A binder for this site on the alkylmercury lyase of Sinomonas had to cover a chemically mixed surface. Hydrophobic side chains lay among small polar groups, acidic and basic residues, and exposed loop backbone. Burying such a surface displaces water, and the polar groups that lose it generally need new partners.

Target sequence: MRFPPTIHVLYIEDCPNWEGALRLARDAAWSAGAAEVDVLATEVSTPQQAAQLGFAGSPTILVAGRDPFPGVRSPALKCRVFQTSGGPSGLPDRGQLVQAIRTAIAA

Starting nanobody (VHH): EVQLVESGGGLVQAGGSLRLSCAASGSISGENIMGWYRQAPGKQRVVVASIIGDGTADYSNSVKGRFTISRDNAKNTVYLQMNSLKPEDTAVYYCWLVLIGEGDYWGQGTQVTVSS

The predicted pose of the binder on its target:
Amino acid sequence: MRFPPTIHVLYIEDCPNWEGALRLARDAAWSAGAAEVDVLATEVSTPQQAAQLGFAGSPTILVAGRDPFPGVRSPALKCRVFQTSGGPSGLPDRGQLVQAIRTAIAA
Amino acid sequence: EVQLVESGGGLVQAGGSLRLSCAASGSISGENIMGWYRQAPGKQRVVVASIIGDGTADYSNSVKGRFTISRDNAKNTVYLQMNSLKPEDTAVYYCWLVLIGEGDYWGQGTQVTVSS
Repeated sequence: MRFPPTIHVLYIEDCPNWEGALRLARDAAWSAGAAEVDVLATEVSTPQQAAQLGFAGSPTILVAGRDPFPGVRSPALKCRVFQTSGGPSGLPDRGQLVQAIRTAIAA
Repeated sequence: EVQLVESGGGLVQAGGSLRLSCAASGSISGENIMGWYRQAPGKQRVVVASIIGDGTADYSNSVKGRFTISRDNAKNTVYLQMNSLKPEDTAVYYCWLVLIGEGDYWGQGTQVTVSS
């Protein structure tokens, strides 16, 4: 039996959006039918860790190991800007995250 | 394509120790994260610990100081040393592996029961 996808939030402490990203990811997982598995939060402390984890700025949200949002992977420990329907934001569109999780469930 | 086999679960008295092992086999290429989740009856499956390829580990607050995660990259094996066990640690423990950019995998779980 295939379990629901893992959801990982990669962050750096100095960026203010990581708690919001956790709440968003948990809410999106609930909406997508994947709430039985908690979201993993992982602090990224070095450029080497960033490269190993597929980091694209804080927060990076991986759904089953994949970042569903446009961006450039970077070992730089910096805050991320998402291009959303409402303009640039420190968090991604909720609906896009819900859809990414649903797609991972169907896979 | 990746298979995970857990071992080391069982029944232990409170205050005791257990060591879980999880061997990953199959097509494991590239960066990955390994770790452990646990699920108590009727509860959400929650993270216990995770570890990346350089050995950097992260722990939930409920196990920090009592549990130690480690990995042997040559054997693609992750371990969980569980000390000072409490009845609250009773759960099915699941090994997991995330292949970055590719996907995630779960073991079938191993039961840990801590009696008072």

Residues were numbered sequentially along each chain, without an antibody numbering scheme. All structures and changes in binding were computational predictions, and none was measured.

In the starting model, binder framework residues including Y37, R45, V47 and W106 covered target F3, V37 and L40. CDR1 and CDR2 met the target helix bearing Q49, Q52 and L53, while CDR3 reached target T6, L53 and the loop from A64 to R66. Each step mutated the best design so far, termed the baseline, and was compared with it.

## Step 1: V98T

V98T in CDR3 was predicted to strengthen binding. Valine had rested against target T6, whereas the similarly sized threonine formed a hydrogen bond with it. Pairing the two polar residues probably helped, although framework contacts around target E36 to D38 also shifted. The mutation entered the baseline.

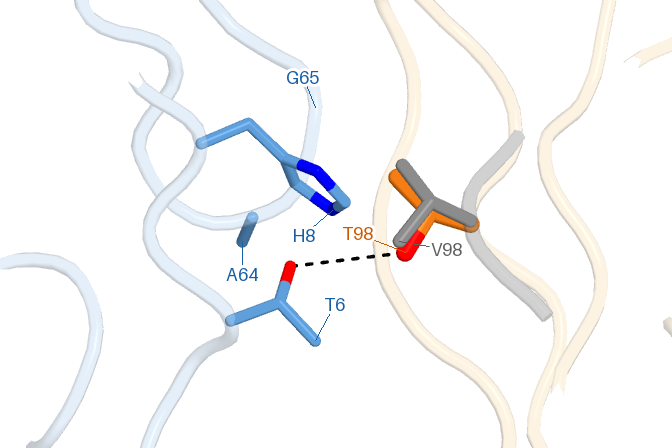
V98T beside target T6 and H8, with the old side chain in gray, the new one in orange and target residues in blue. Here and below, any dashes link polar atoms that lie close in one sampled model; some don't hold up in repeat predictions, and the text doesn't count them.

## Step 2: E31Q, L99Y, E102W

Together, E31Q in CDR1 and L99Y and E102W in CDR3 left predicted binding about the same. Binder residue 31 still lay against target Q52, and residue 99 only grazed target G65. Residue 102 kept its hydrogen bond to target R66, which used the binder backbone and so plausibly tolerated a very different side chain. The baseline was retained.

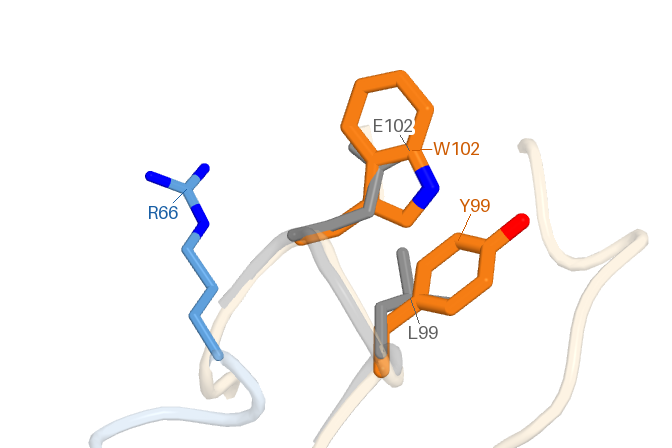
E102W and L99Y, shown with target R66.

## Step 3: D58Y, I100M, D104W

The variant carrying D58Y in CDR2 with I100M and D104W in CDR3 was expected to be a much weaker binder. It could not be placed reliably on the target and was discarded. In the baseline, D58 had been peripheral, I100 had contacted target L53, and D104 had hydrogen-bonded to both the backbone and side chain of target T6. A bulky indole may have fitted poorly at that polar site, but the three effects could not be separated.

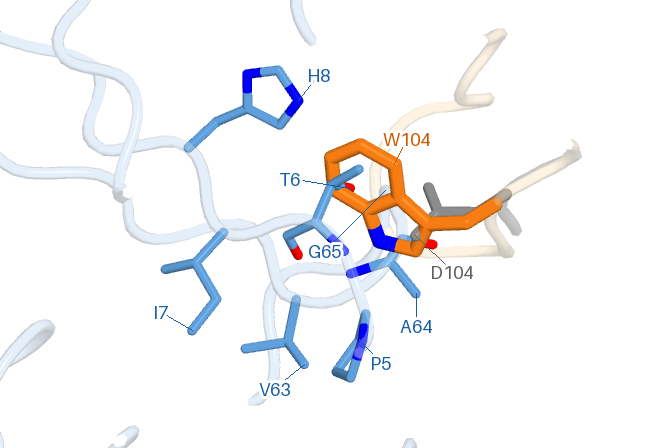
D104W laid onto the baseline pose, near target T6, H8 and A64.

## Step 4: E31R, G101D

Stronger binding was predicted for E31R combined with G101D. In CDR3, D101 kept the glycine's backbone hydrogen bond to target G65 and added a backbone bond to R66 and a salt bridge to R73. Binder R31 stayed against target Q52 but brought a positive charge close to R73, and binder G103 lost its backbone bond to target A64. The salt bridge was the likeliest benefit, though this step did not isolate it. Both mutations were carried forward.

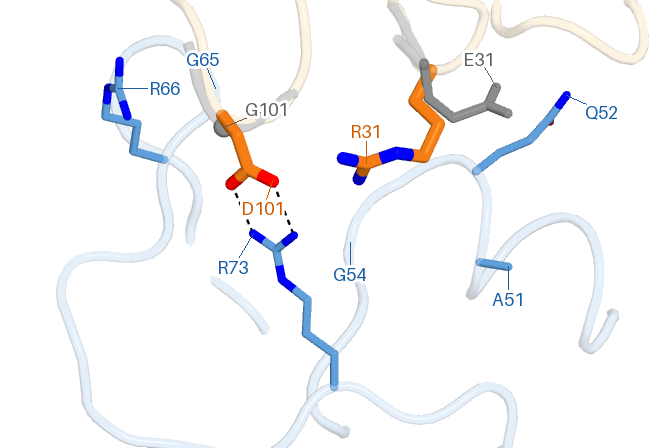
E31R and G101D with target Q52, G65, R66 and R73.

## Step 5: D101L

D101L alone was predicted to weaken binding. Leucine preserved the backbone bonds to target G65 and R66 but could not pair with R73. Binder R31 also ceased to sit near R73, yet any relief from repulsion did not compensate. This suggested that the carboxylate itself contributed, and D101 stayed in the baseline.

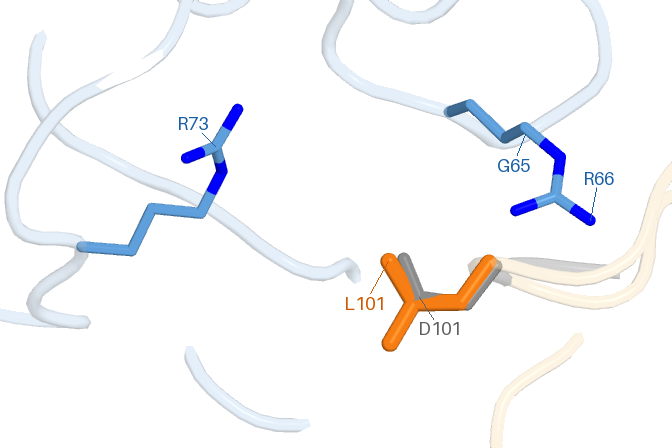
D101L beside target G65, R66 and R73.

## Step 6: R31Q, I33V, I52M

Combining R31Q and I33V in CDR1 with I52M in CDR2 was predicted to weaken binding greatly. No dependable pose emerged, and the variant was dropped. Binder R31 had contacted target Q52, while I33 had lain against H8 and L53, and I52 against Q49 and L53. Shortening one isoleucine and replacing the other with flexible methionine may have loosened the hydrophobic cover over L53.

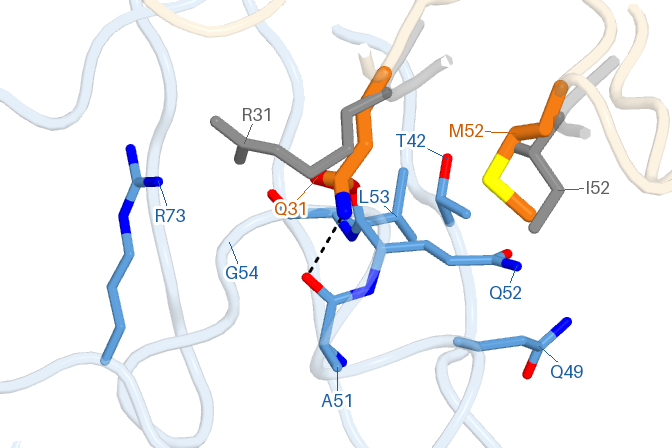
R31Q and I52M near target Q49, Q52, L53 and R73.

## Step 7: R31I, G53I, D101N

With R31I, G53I and D101N, the nanobody was expected to be a far weaker binder. Binder I31 still contacted target Q52, and I53 in CDR2 remained at the margin of that residue. N101 kept the backbone bonds but exchanged the salt bridge to target R73 for a neutral hydrogen bond. Losing the charge plausibly contributed, as in step 5, although the contacts did not explain the size of the decline. None of the mutations was kept.

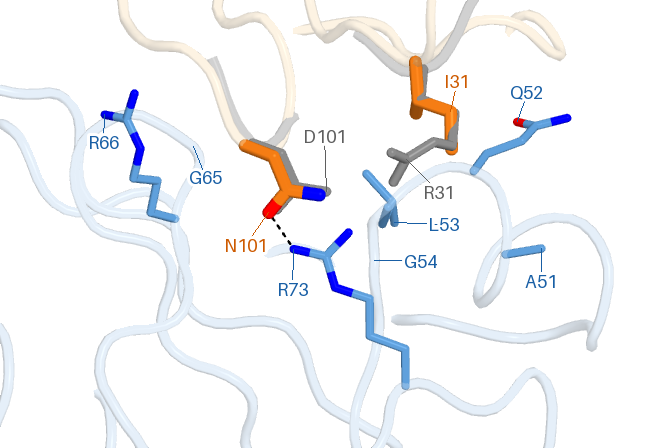
D101N and R31I with target Q52, G65, R66 and R73.

## Step 8: L99M, D104S

The pair L99M and D104S weakened predicted binding. M99, like leucine, scarcely reached target G65. S104 remained against target A64 but lost the aspartate's hydrogen bonds to T6, and binder T98 switched its bond from target T6 to H8. Serine was probably too short to replace the carboxylate, though an effect of L99M could not be excluded. The baseline stood.

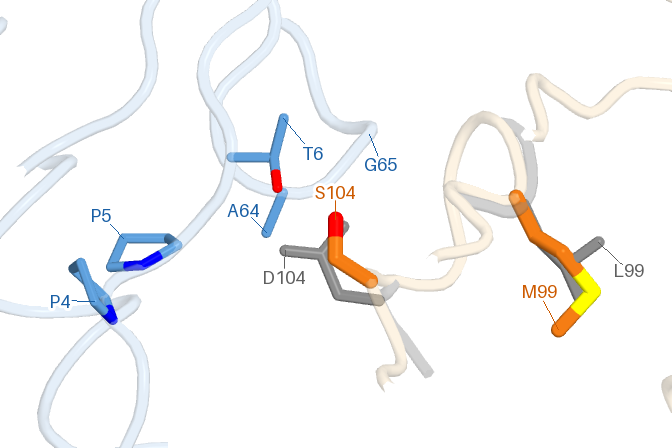
D104S and L99M near target T6, A64 and G65.

## Step 9: T56P, D58G, D104E

T56P and D58G in CDR2, together with D104E, were predicted to weaken binding sharply. Proline still touched target Q49 but lacked the hydroxyl of T56 and lost its hydrogen bond, while G58 gave up a marginal contact with target A41 and T42. Binder D54 also lost its bond to Q49.

E104 reproduced the aspartate's contacts, but nearby binder T98 lost its bond to target T6 as Y37 gained one, and W96 left target H8. Either the disturbed CDR2 or the longer acid could have been responsible. The variant was set aside.

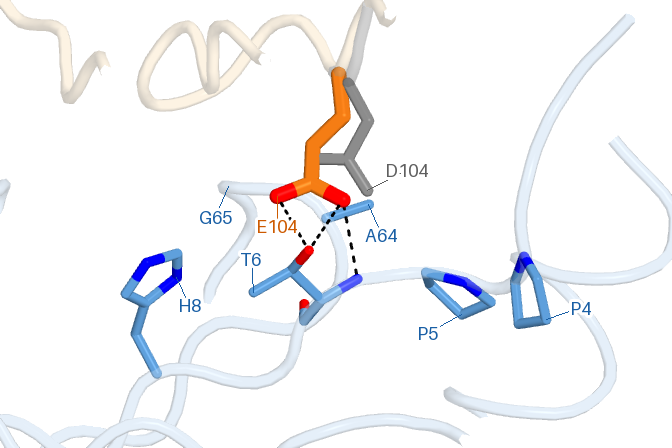
D104E beside target T6, H8 and A64.

## Step 10: T98K, D104R

Introducing T98K and D104R gave what was expected to be a much weaker binder. Its position on the target was uncertain, and it was not retained. Both original residues had hydrogen-bonded to target T6. Long, positively charged replacements probably could not reproduce that compact arrangement and may also have repelled each other.

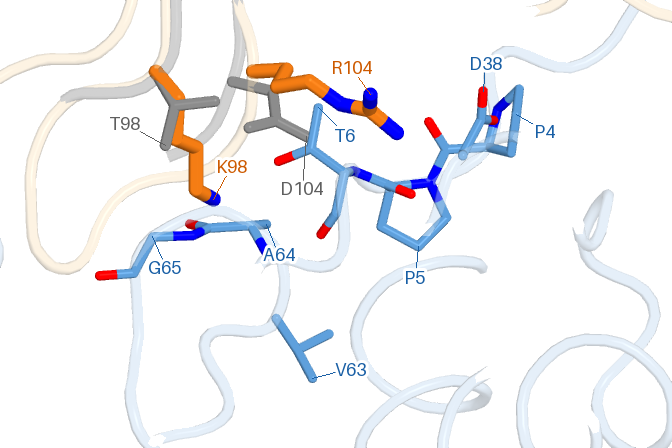
D104R and T98K superimposed on the baseline pose, near target T6 and A64.

## Step 11: G53T

G53T had essentially no effect on predicted binding. Threonine, like glycine, only brushed target Q52, suggesting that this CDR2 position had room for a small side chain but offered it no useful partner. The baseline kept G53.

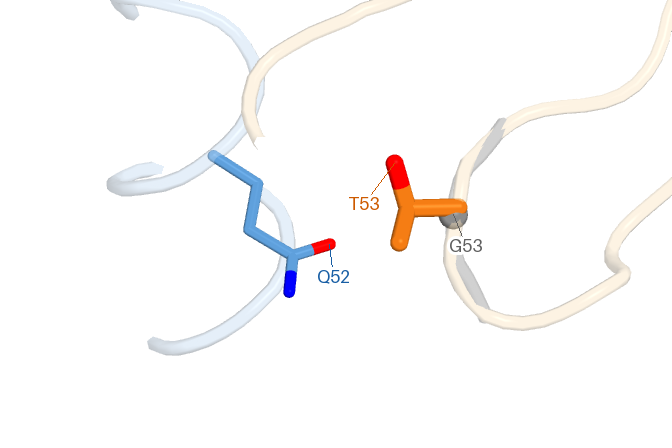
G53T beside target Q52.

## Step 12: R31T, G103W, D104K

R31T, G103W and D104K were jointly predicted to weaken binding severely. The complex could not be modelled with confidence, and the baseline was unchanged. R31 had contacted target Q52, and G103 had just reached target A64. Reversing the charge that faced target T6 at position 104 was one plausible cause, and replacing the adjacent flexible glycine with tryptophan was another.

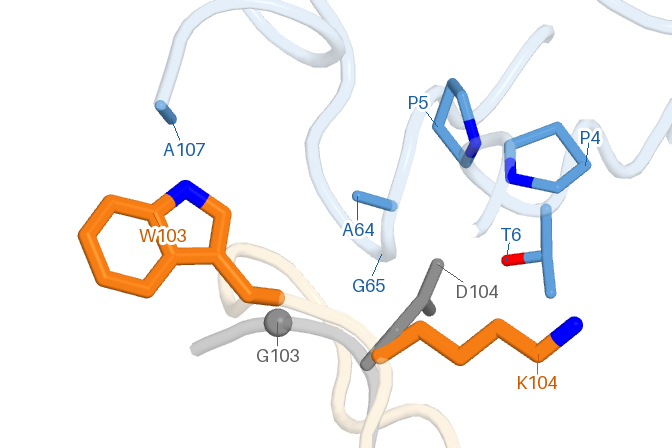
D104K and G103W laid onto the baseline pose, with target T6, A64 and G65.

## Step 13: D104H

The single mutant D104H was expected to be a weaker binder. Histidine stayed against target A64 but made no hydrogen bond to T6, and binder T98 again turned from T6 to target H8. The resemblance to step 8, now without a second mutation, supported a role for the aspartate in holding T6. D104 was retained.

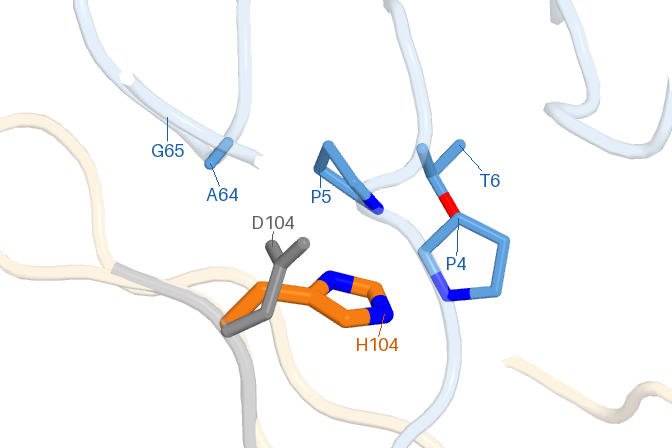
D104H near target P5, T6 and A64.

## Step 14: D101E

After D101E, predicted binding was about the same. Glutamate maintained the backbone bonds to target G65 and R66 and the salt bridge to R73, while binder R31 no longer lay close to R73. Read alongside step 5, this implied that negative charge mattered more here than exact side-chain length. The baseline kept aspartate.

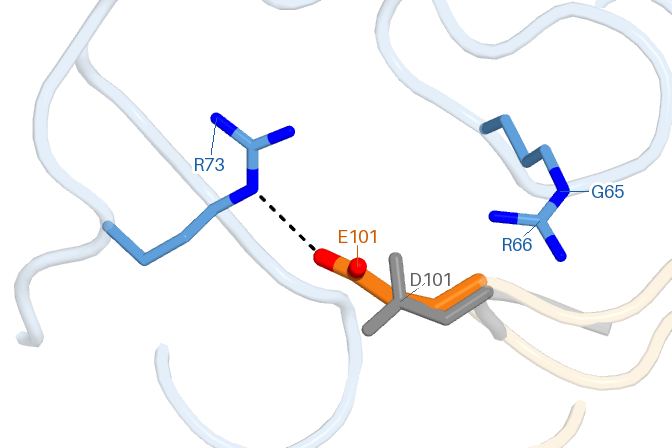
D101E with target G65, R66 and R73.

## Step 15: I100K, D101P

For I100K with D101P, binding was predicted to weaken greatly. No reliable pose was obtained, and both mutations were rejected. Lysine introduced a charge where isoleucine had met the hydrophobic target L53. Proline removed the carboxylate that paired with target R73, along with a backbone NH at the position bonded to G65. Any of these changes could have unsettled CDR3.

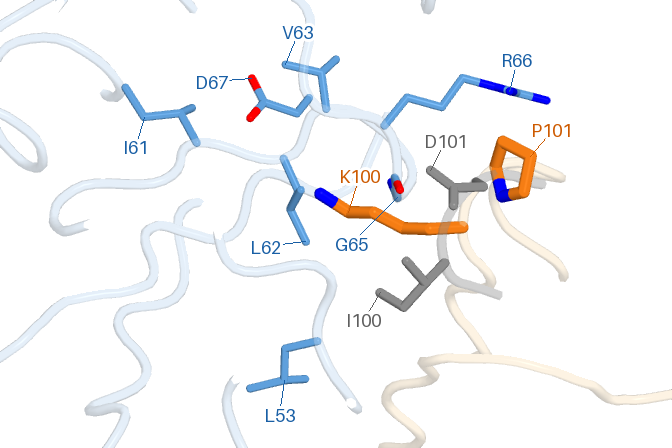
I100K and D101P overlaid on the baseline pose, near target L53, G65 and R66.

## Step 16: M34T, G53T, L99R

M34T in CDR1, with G53T and L99R, was predicted to strengthen binding greatly. Direct contacts did not explain this: binder residue 34 had no stable target contact before or after, and residues 53 and 99 still only grazed target Q52 and G65, respectively.

Elsewhere, binder Y37 regained contact with target V37, Q39 hydrogen-bonded to target E36, and Q44 bonded to the backbone of target A35, while D54 lost its bond to target Q49. The mutations may have acted indirectly by changing how the framework settled. G53T alone had been neutral in step 11, which pointed to M34T, L99R or the combination. All three entered the baseline.

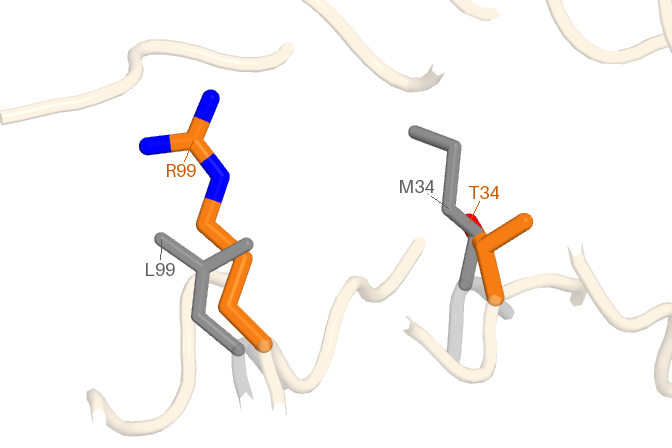
L99R and M34T, with no target residue close enough to be drawn.

## Step 17: D104L

D104L made the nanobody a much weaker predicted binder. Leucine, similar in shape to aspartate but nonpolar, touched target T6 without hydrogen-bonding to it and lost contact with A64. Binder T98 gained a bond to target H8, but the framework contacts acquired in step 16 disappeared. Hydrophobic contact apparently could not replace the polar bonds to T6, and the mutation was discarded.

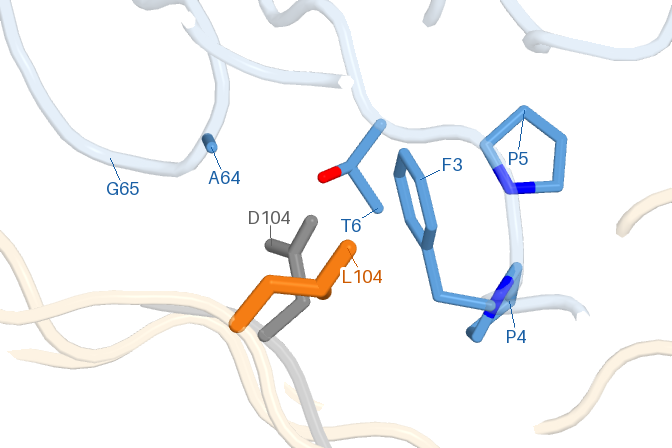
D104L beside target F3, T6 and A64.

## Step 18: I33T, I100N, D101S

The combination of I33T, I100N and D101S was expected to yield a far weaker binder. It had no well-defined placement on the target and was not adopted. Polar residues replaced the isoleucines that had met target H8 and L53, and serine removed the charge facing target R73. Losses of both hydrophobic contact and charge pairing were plausible, but their shares were unresolved.

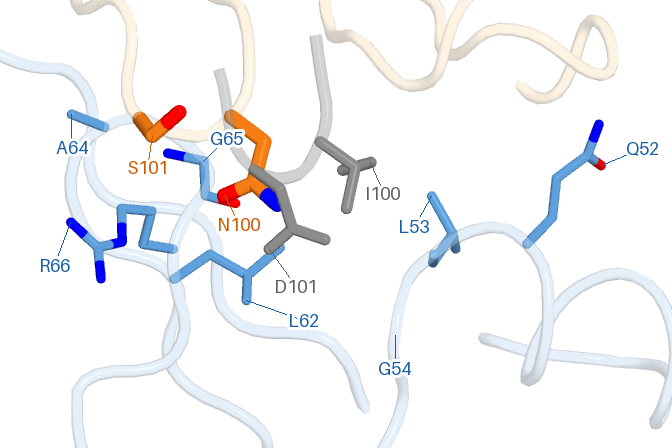
I100N and D101S near target L53, G65 and R66.

## The resulting design and the target's preferences

The best design was the baseline established in step 16. It carried E31R, M34T, G53T, V98T, L99R and G101D, had a confidently modelled interface, and was expected to be a far stronger binder than the starting nanobody.

Final sequence: EVQLVESGGGLVQAGGSLRLSCAASGSISGRNITGWYRQAPGKQRVVVASIITDGTADYSNSVKGRFTISRDNAKNTVYLQMNSLKPEDTAVYYCWLTRIDEGDYWGQGTQVTVSS

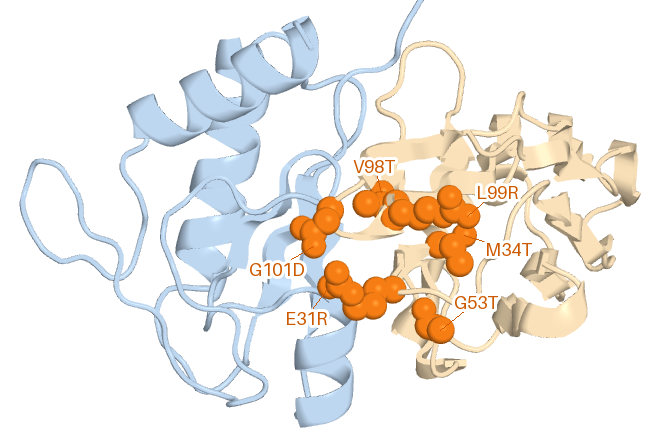
The whole final complex, with the target in pale blue, the binder in pale orange and side chains that differ from the start as orange spheres.

The predictions favored specific polar partners in CDR3. Target T6 was best served by aspartate at binder position 104 and threonine at 98. Position 101 favored an acid, either aspartate or glutamate, to pair with target R73, while the backbone of residues 101 and 102 engaged target G65 and R66.

Around these, the favored design kept binder I52 and I100 on target L53, I33 on H8, and T56 bonded to Q49, although these positions were varied only in combinations. Binder Y37, R45, V47, W96 and W106 covered target F3, V37 and L40 and were never mutated. T34, T53 and R99 were favored as a group despite making little direct contact, and positions 31 and 102 appeared to tolerate some variation.

The predictions disfavored neutral or basic replacements for D104, loss of the negative charge at 101, and combinations that altered the interface isoleucines. Overall, they favored a binder that kept hydrophobic cover over target L53, gave T6 compact hydrogen-bonding partners and met R73 with a carboxylate.